A patch made largely of prolines and leucines offers a binder plenty of nonpolar surface but few polar groups to fix its orientation. That was the problem posed by this site on a bacterial MIP18 family-like domain-containing protein, where helices and loops present an oily face interrupted by a tyrosine and some acidic side chains. A nanobody had to fit that shape while accommodating the polar groups it covered.

The target sequence was: MKLREKIIQRLKEVIDPETLVDVVSMGLIKNLNVTEEGNVSLEFQPSSSVCPLALPLALDIENALKTLSEIRDLSVTIRDHQMAVELNRYLKKERE

The starting nanobody was: EVQLVESGGGLVQAGGSLRLSCVASGINVEDSVLAWYRQPPGNERDWVATIVVEFAFYADSVKGRFTVSRDNAKNTLYLQMNSLEPEDTATYYCWDYRRRIWGQGTLVTVSS

This is the structural model for those sequences.
């Protein structure tokens, strides 16, 4: 099984523009789950509860993983952010 | 050929207002994640405001005084700055998140 490895490598291409370090190395990816059917879920924890780039980084994570054809369903959720409810609502709407 | 060109800077008295413009080419402002940063003389570049889809985010130091907005017809990002203080003196830069591209900057000087 290489899908989990492919996901991690692709996420290393997503760079936080303030630190210039990828989101994996910064520890911002939490609870990554990958099923044999290709159902993928993860939580994105921004570096602070007030991070102004939380939404664009979450979108970059989604877009990076959408390039992997082996992913059947993808769920990215923002956690521990003051606007998490609003931003997650937007992410859900964008998927539709 | 993506370019961001800021304008509207100048000298203004404390308490005054100024509107900065950032005209974009090679990208569509409507679909872009754009930000304003500023660099006070002799200091590091500081984040000011970000606009992404329907959301606007502001640094605490400018909340309630500055407003970021788009004019999609003119492909332009704006920063409306009200109640200006001498501490707002800086070169203001427009920044595109996707391309990591900066404009050349526009100088704002706030005098007492």
């Amino acid at each position: 099984m290489k899908l989990r490895e492919k996901i991690i490598q692709r996420l290393k291409e997503v760079i936080d523009p303030e630190t210039l370090v990828d989101v994996v190395s910064m520890g911002l990816i939490k609870n990554l789950n990958v099923t044999e059917e290709g159902n993928v879920s993860l939580e994105f924890q921004p570096s602070s509860s007030v991070c102004p780039l939380a939404l664009p980084l979450a979108l970059d994570i989604e877009n990076a993983l959408k390039t992997l054809s082996e992913i059947r369903d993808l769920s990215v959720t923002i956690r521990d952010h003051q606007m998490a409810v609003e931003l997650n609502r937007y992410l859900k709407k964008e998927r539709e | 050929e993506v370019q961001l060109v800021e304008s509207g800077g100048g000298l203004v008295q404390a308490g005054g207002s100024l509107r900065l413009s950032c005209v974009a080419s090679g990208i569509n402002v409507e679909d872009s994640v754009l930000a304003w940063y500023r660099q006070p003389p002799g200091n590091e570049r500081d984040w000011v405001a970000t606009i992404v889809v329907e959301f606007a985010f502001y640094a605490d130091s400018v909340k309630g005084r500055f407003t970021v907005s788009r004019d999609n017809a003119k492909n332009t990002l704006y920063l409306q700055m009200n109640s200006l203080e001498p501490e707002d003196t800086a070169t203001y830069y427009c920044w595109d998140y996707r391309r990591r591209i900066w404009g050349q900057g526009t100088l704002v000087t706030v005098s007492s």

All structures and outcomes here were computed, with no affinity measurements behind them. Residues are numbered sequentially along each chain, without an antibody numbering scheme. Each step was made on the best design so far, called the baseline, and compared with it.

At the start, the binder's CDR2 lay against target Pro52, Leu55, Pro56, Met83, Leu87 and Tyr90, while CDR3 met Pro17, Leu53, Pro56 and Asp60. Binder Val33 in CDR1 and Trp47 in the framework touched target Pro56 and Pro52, respectively.

The first step, V53H in CDR2, came out far ahead in the prediction. Valine had simply rested against target Tyr90, whereas histidine both packed against it and formed a hydrogen bond. A polar ring plausibly suited a partner that is itself both aromatic and polar. Elsewhere, binder Thr50 gained contact with target Pro52, Phe55 with Glu86, and Trp95 with Leu53. This design became the baseline.

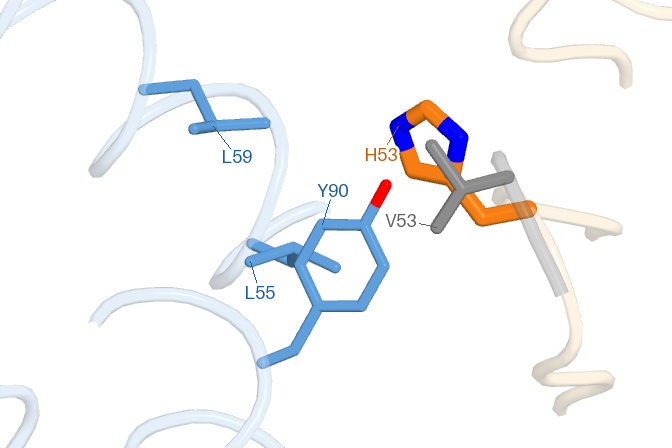
V53H is shown near target Leu55, Leu59 and Tyr90, with the old side chain in gray, the new one in orange and target residues in blue. Here and below, any dashes link polar atoms that lie close in one sampled model; only those that persist from model to model count as bonds in the text.

Y97W and R98Y, made together in CDR3, left predicted binding about the same. Binder Tyr97 had touched target Pro17, Leu53, Pro56 and Asp60 and hydrogen-bonded to Asp60, with which Arg98 formed a salt bridge. The new Trp97 lay against target Glu18 and Leu53, while Tyr98 took over Pro17, Pro56 and the hydrogen bond to Asp60. Binder Trp95 lost its packing, and Arg100 shifted to target Leu20 and the backbone of Pro17. Gains and losses may have cancelled, and neither edit was kept.

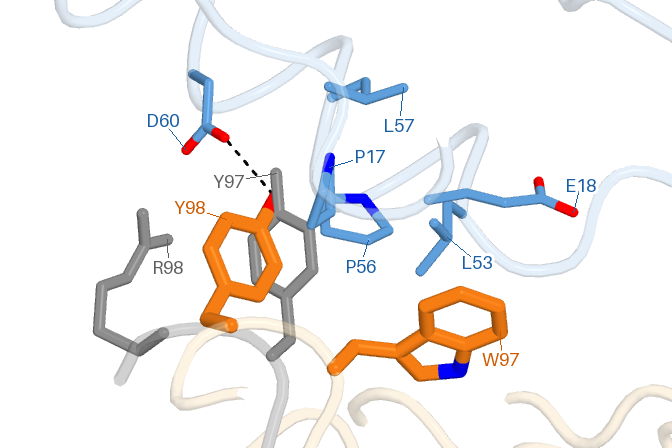
Y97W and R98Y are shown with target Pro17, Glu18, Leu53, Pro56, Leu57 and Asp60.

With V52A in CDR2 and R99S in CDR3, the nanobody was predicted to bind better. Binder Val52 had packed against target Leu55 and Pro56, which alanine only grazed, but neighboring His53 now reached target Leu55 and Leu59. Position 99 had no lasting target contact before or after. The smaller residue at 52 may have let CDR2 settle closer, although the gain could not be assigned to either edit alone. Both entered the baseline.

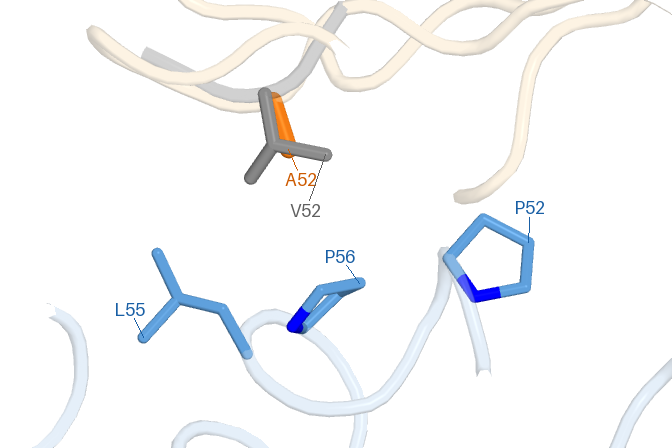
V52A is shown beside target Pro52, Leu55 and Pro56.

The CDR3 charge reversal R98E left the modelled interaction essentially unchanged. The salt bridge to target Asp60 disappeared, and glutamate found no stable partner. That ion pair apparently contributed little, as can happen when water competes for both charges. The baseline retained Arg98.

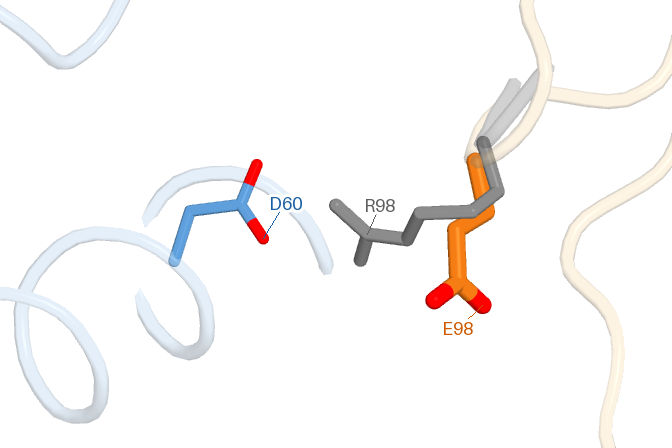
R98E is shown with target Asp60.

After F55I in CDR2, the modelled interaction got much weaker. Phenylalanine had spanned target Leu55, Met83, Glu86, Leu87 and Tyr90. The isoleucine variant could not be placed reliably on the target, so its contacts were unknown. Hydrophobicity alone seemed insufficient, perhaps because a shorter, branched side chain could not cover the same surface as a flat ring. The edit was dropped.

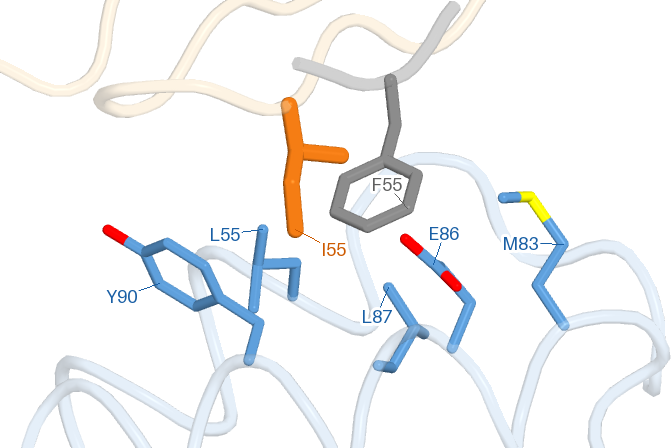
F55I is shown among target Leu55, Met83, Glu86, Leu87 and Tyr90.

The CDR2 pair H53P and A56L came out far behind in the prediction. Binder His53 had touched target Leu55, Leu59 and Tyr90, while Ala56 had no persistent contact, and the variant yielded no dependable binding arrangement. Proline cannot supply histidine's hydrogen bond to Tyr90 and restricts the backbone, while leucine adds bulk. Either edit could have been responsible, and both were discarded.

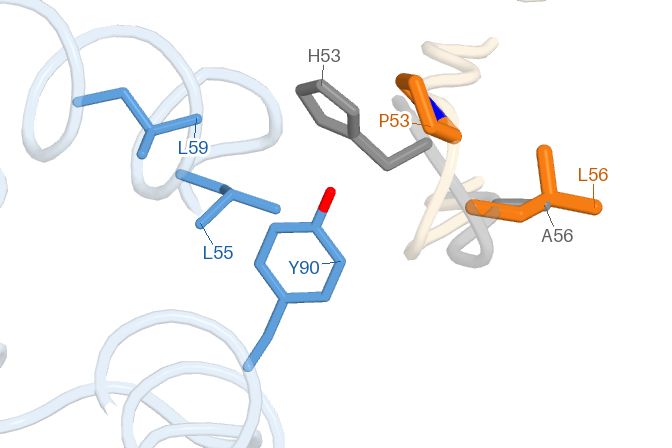
The H53P and A56L variant is laid onto the earlier design's pose, beside target Leu55, Leu59 and Tyr90.

F55Y, which added a hydroxyl to the CDR2 ring, was predicted to bind far worse. No trustworthy placement emerged to compare with phenylalanine's packing around target Leu55, Met83 and Leu87. The hydroxyl may have lacked room, or a partner to repay the cost of removing it from water. Together with the isoleucine result, this suggested a need for both ring shape and a nonpolar tip. Phe55 stayed.

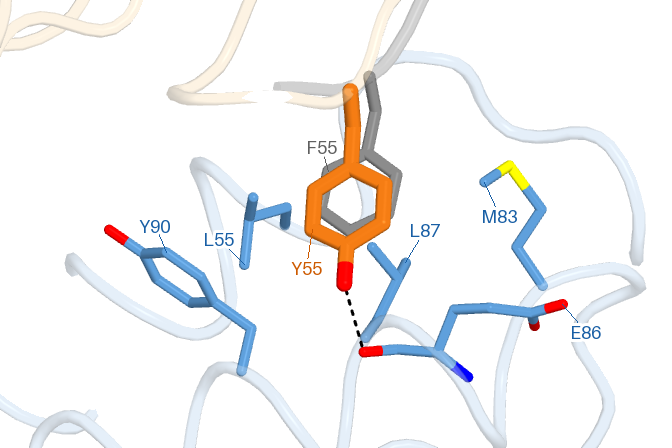
F55Y is shown with target Leu55, Met83, Glu86, Leu87 and Tyr90.

In CDR3, Y97K made the modelled interaction much weaker. Tyrosine had combined packing on target Pro17, Leu53 and Pro56 with a hydrogen bond to Asp60, whereas the lysine variant's position was uncertain. Lysine could in principle pair with an aspartate, but its flexible, charged chain was probably a poor substitute for a ring among nonpolar residues. The baseline stood.

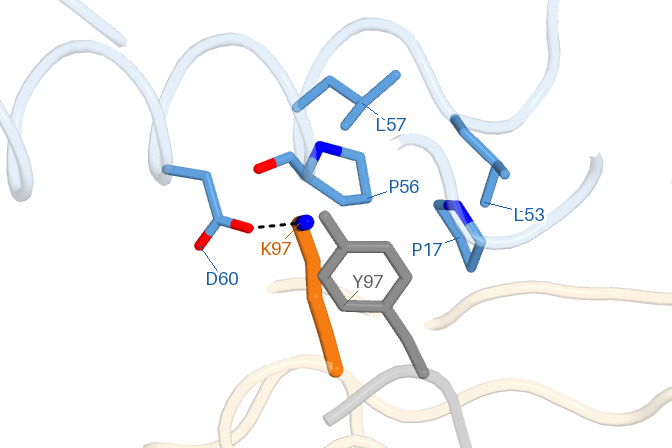
Y97K is shown near target Pro17, Leu53, Pro56, Leu57 and Asp60.

The CDR1 edit V33S fell far behind in the prediction. Serine still touched target Pro56, as valine had, but binder Thr50 and Phe57 both lost contact with target Pro52. Valine's branched, nonpolar side chain may therefore have supported the surrounding interface as well as covering a proline itself. Val33 was retained.

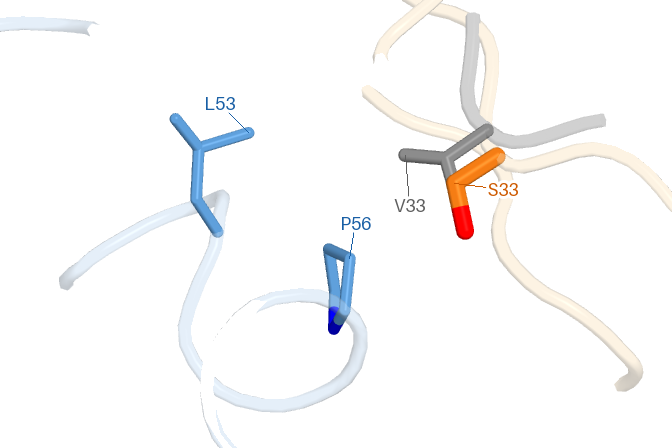
V33S is shown beside target Leu53 and Pro56.

With Y97D in CDR3, the design was predicted to bind far worse. It had no reliable placement from which to read new contacts. The edit removed the ring that had lain against target Pro17, Leu53 and Pro56, and in the old arrangement it would have brought a negative charge near Asp60. Lost packing and repulsion were both plausible costs, and the edit was set aside.

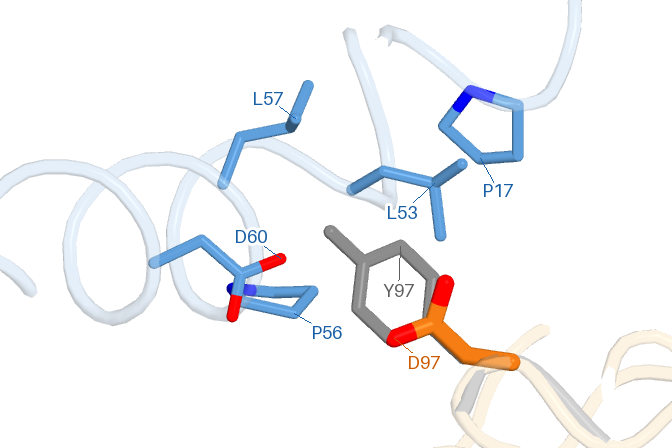
The Y97D variant is laid onto the earlier design's pose, with target Pro17, Leu53, Pro56, Leu57 and Asp60.

Enlarging a CDR2 aromatic through F57W greatly weakened the modelled interaction. Binder Phe57 had sat against target Pro52 and Met83, but with tryptophan the complex could not be modelled with confidence. The fused rings may have been too large for that space, so that extra surface became an obstacle. Phe57 remained in the baseline.

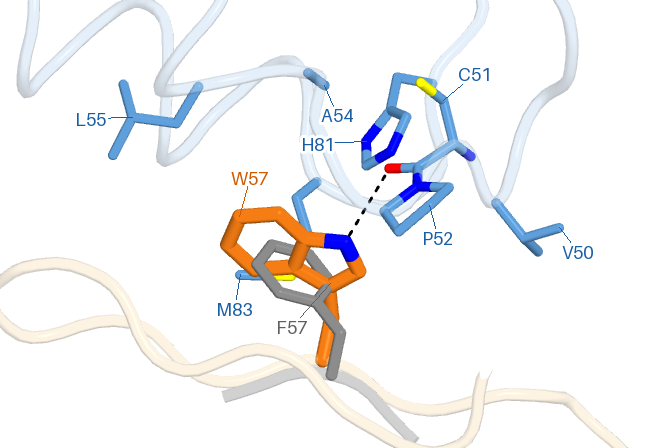
F57W is shown among target Val50, Cys51, Pro52, Ala54, Leu55, His81 and Met83.

E54F, also in CDR2, came out behind in the prediction. In the baseline, Glu54 leaned on target Tyr90. Phenylalanine did too, but binder His53 lost its contact with target Leu59. Offering the tyrosine an aromatic partner apparently did not make up for disturbing the neighboring histidine, and the edit was not kept.

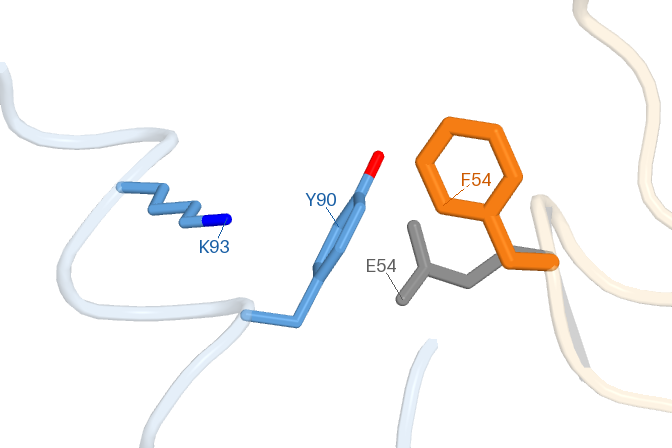
E54F is shown with target Tyr90 and Lys93.

At the same position, E54P was predicted to bind worse than the baseline. Proline preserved the contact with target Tyr90, yet binder His53 lost its hydrogen bond to that residue and its packing against Leu55 and Leu59. Both replacements thus suggested that position 54 mattered partly through how it positioned His53. Glu54 stayed.

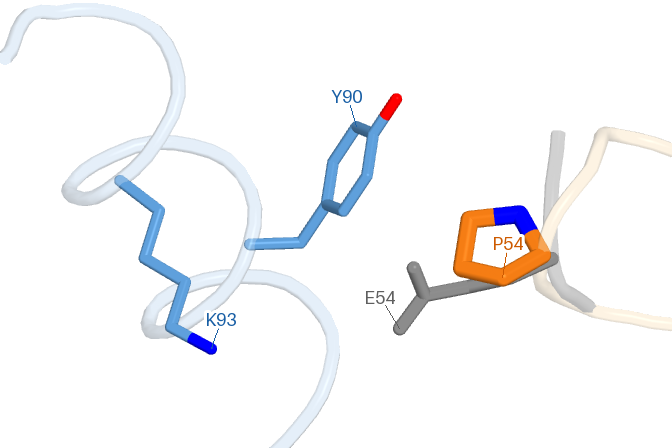
E54P is shown next to target Tyr90 and Lys93.

The modelled interaction got stronger with T50V in CDR2. Threonine had touched target Pro52, and valine kept that contact while also reaching target Leu53. The edit exchanged a hydroxyl for a methyl group with almost no change in size, which probably matched this nonpolar loop better without crowding it. Binder Val50 joined the baseline.

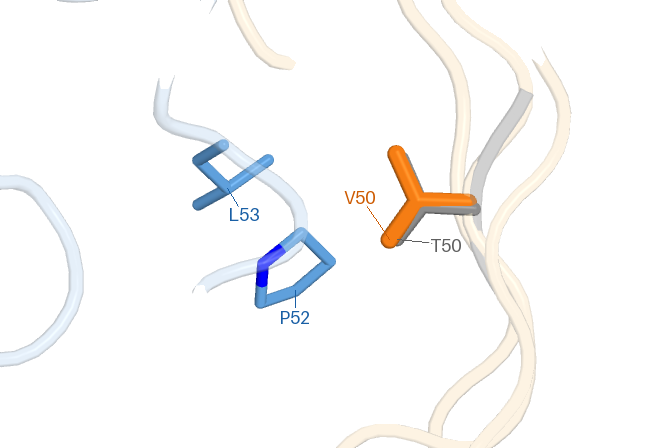
T50V is shown against target Pro52 and Leu53.

Y97F in CDR3 put the design far behind in the prediction. The variant gave no credible binding geometry, although it lacked only the hydroxyl of the tyrosine that had hydrogen-bonded to target Asp60. This suggested that a ring against target Pro17, Leu53 and Pro56 was not enough without that bond. It also fitted the earlier double edit, in which Tyr97 was replaced at no evident cost while Tyr98 supplied the bond. Tyr97 was kept.

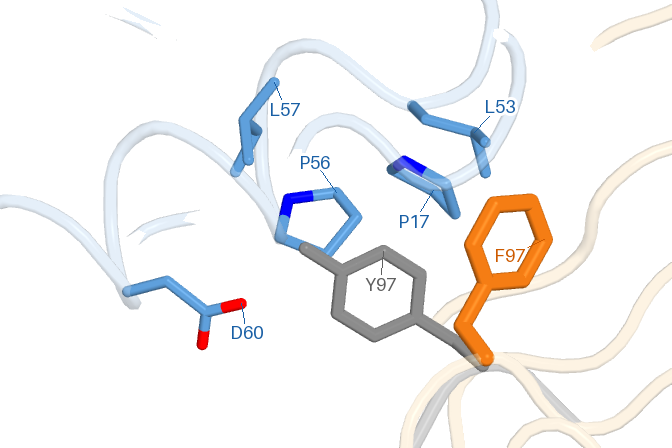
The Y97F variant is laid onto the earlier design's pose, near target Pro17, Leu53, Pro56, Leu57 and Asp60.

V50M in CDR2 was predicted to bind far worse. Methionine touched target Pro52 and Leu53 just as valine had, so the contacts did not explain the loss. One possibility was that a long, flexible side chain fitted poorly where a compact one sufficed. The edit was dropped.

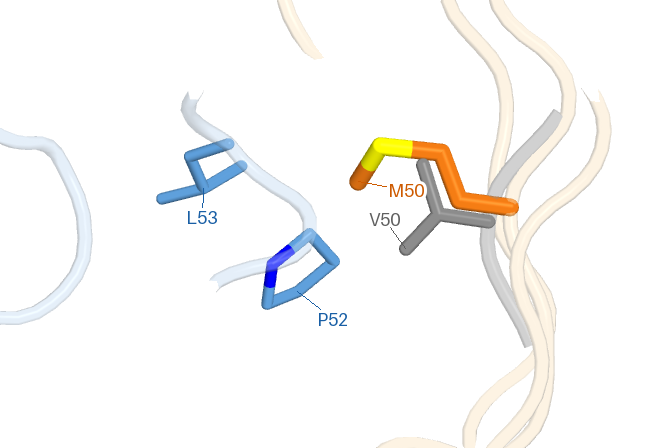
V50M is shown with target Pro52 and Leu53.

The best design overall carried T50V, V52A, V53H and R99S. It came out far ahead of the starting nanobody in the prediction, and its interface was modelled with confidence.

Its sequence was: EVQLVESGGGLVQAGGSLRLSCVASGINVEDSVLAWYRQPPGNERDWVAVIAHEFAFYADSVKGRFTVSRDNAKNTLYLQMNSLEPEDTATYYCWDYRSRIWGQGTLVTVSS

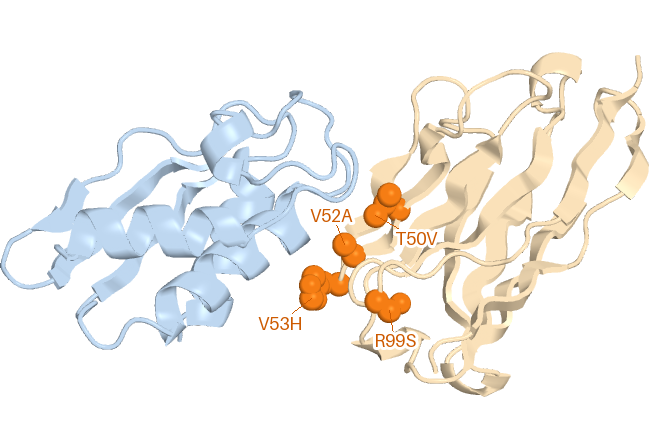
The whole final complex is shown with the target in pale blue, the binder in pale orange and the side chains that differ from the start as orange spheres.

For this target, the predictions favored closely sized nonpolar side chains combined with rings able to form hydrogen bonds. Binder His53 filled the latter role at target Tyr90, as Tyr97 did at target Asp60. Binder positions 55 and 57 did best with phenylalanine around target Met83, while positions 33 and 50 did best with compact valines against target Pro56, Pro52 and Leu53. In the binder, Glu54 was preferred beside His53, and Ala52 and Ser99 were favored as a pair. Trp47, Trp95 and Arg100 also touched the target but were never edited, and the Arg98 salt bridge appeared dispensable.

The predictions argued against extra bulk at binder positions 50 and 57, a small polar residue at 33, a branched chain or added hydroxyl at 55, and replacements at 54 that unsettled His53. They also strongly disfavored removing Tyr97 unless another tyrosine took over its packing and its hydrogen bond to target Asp60.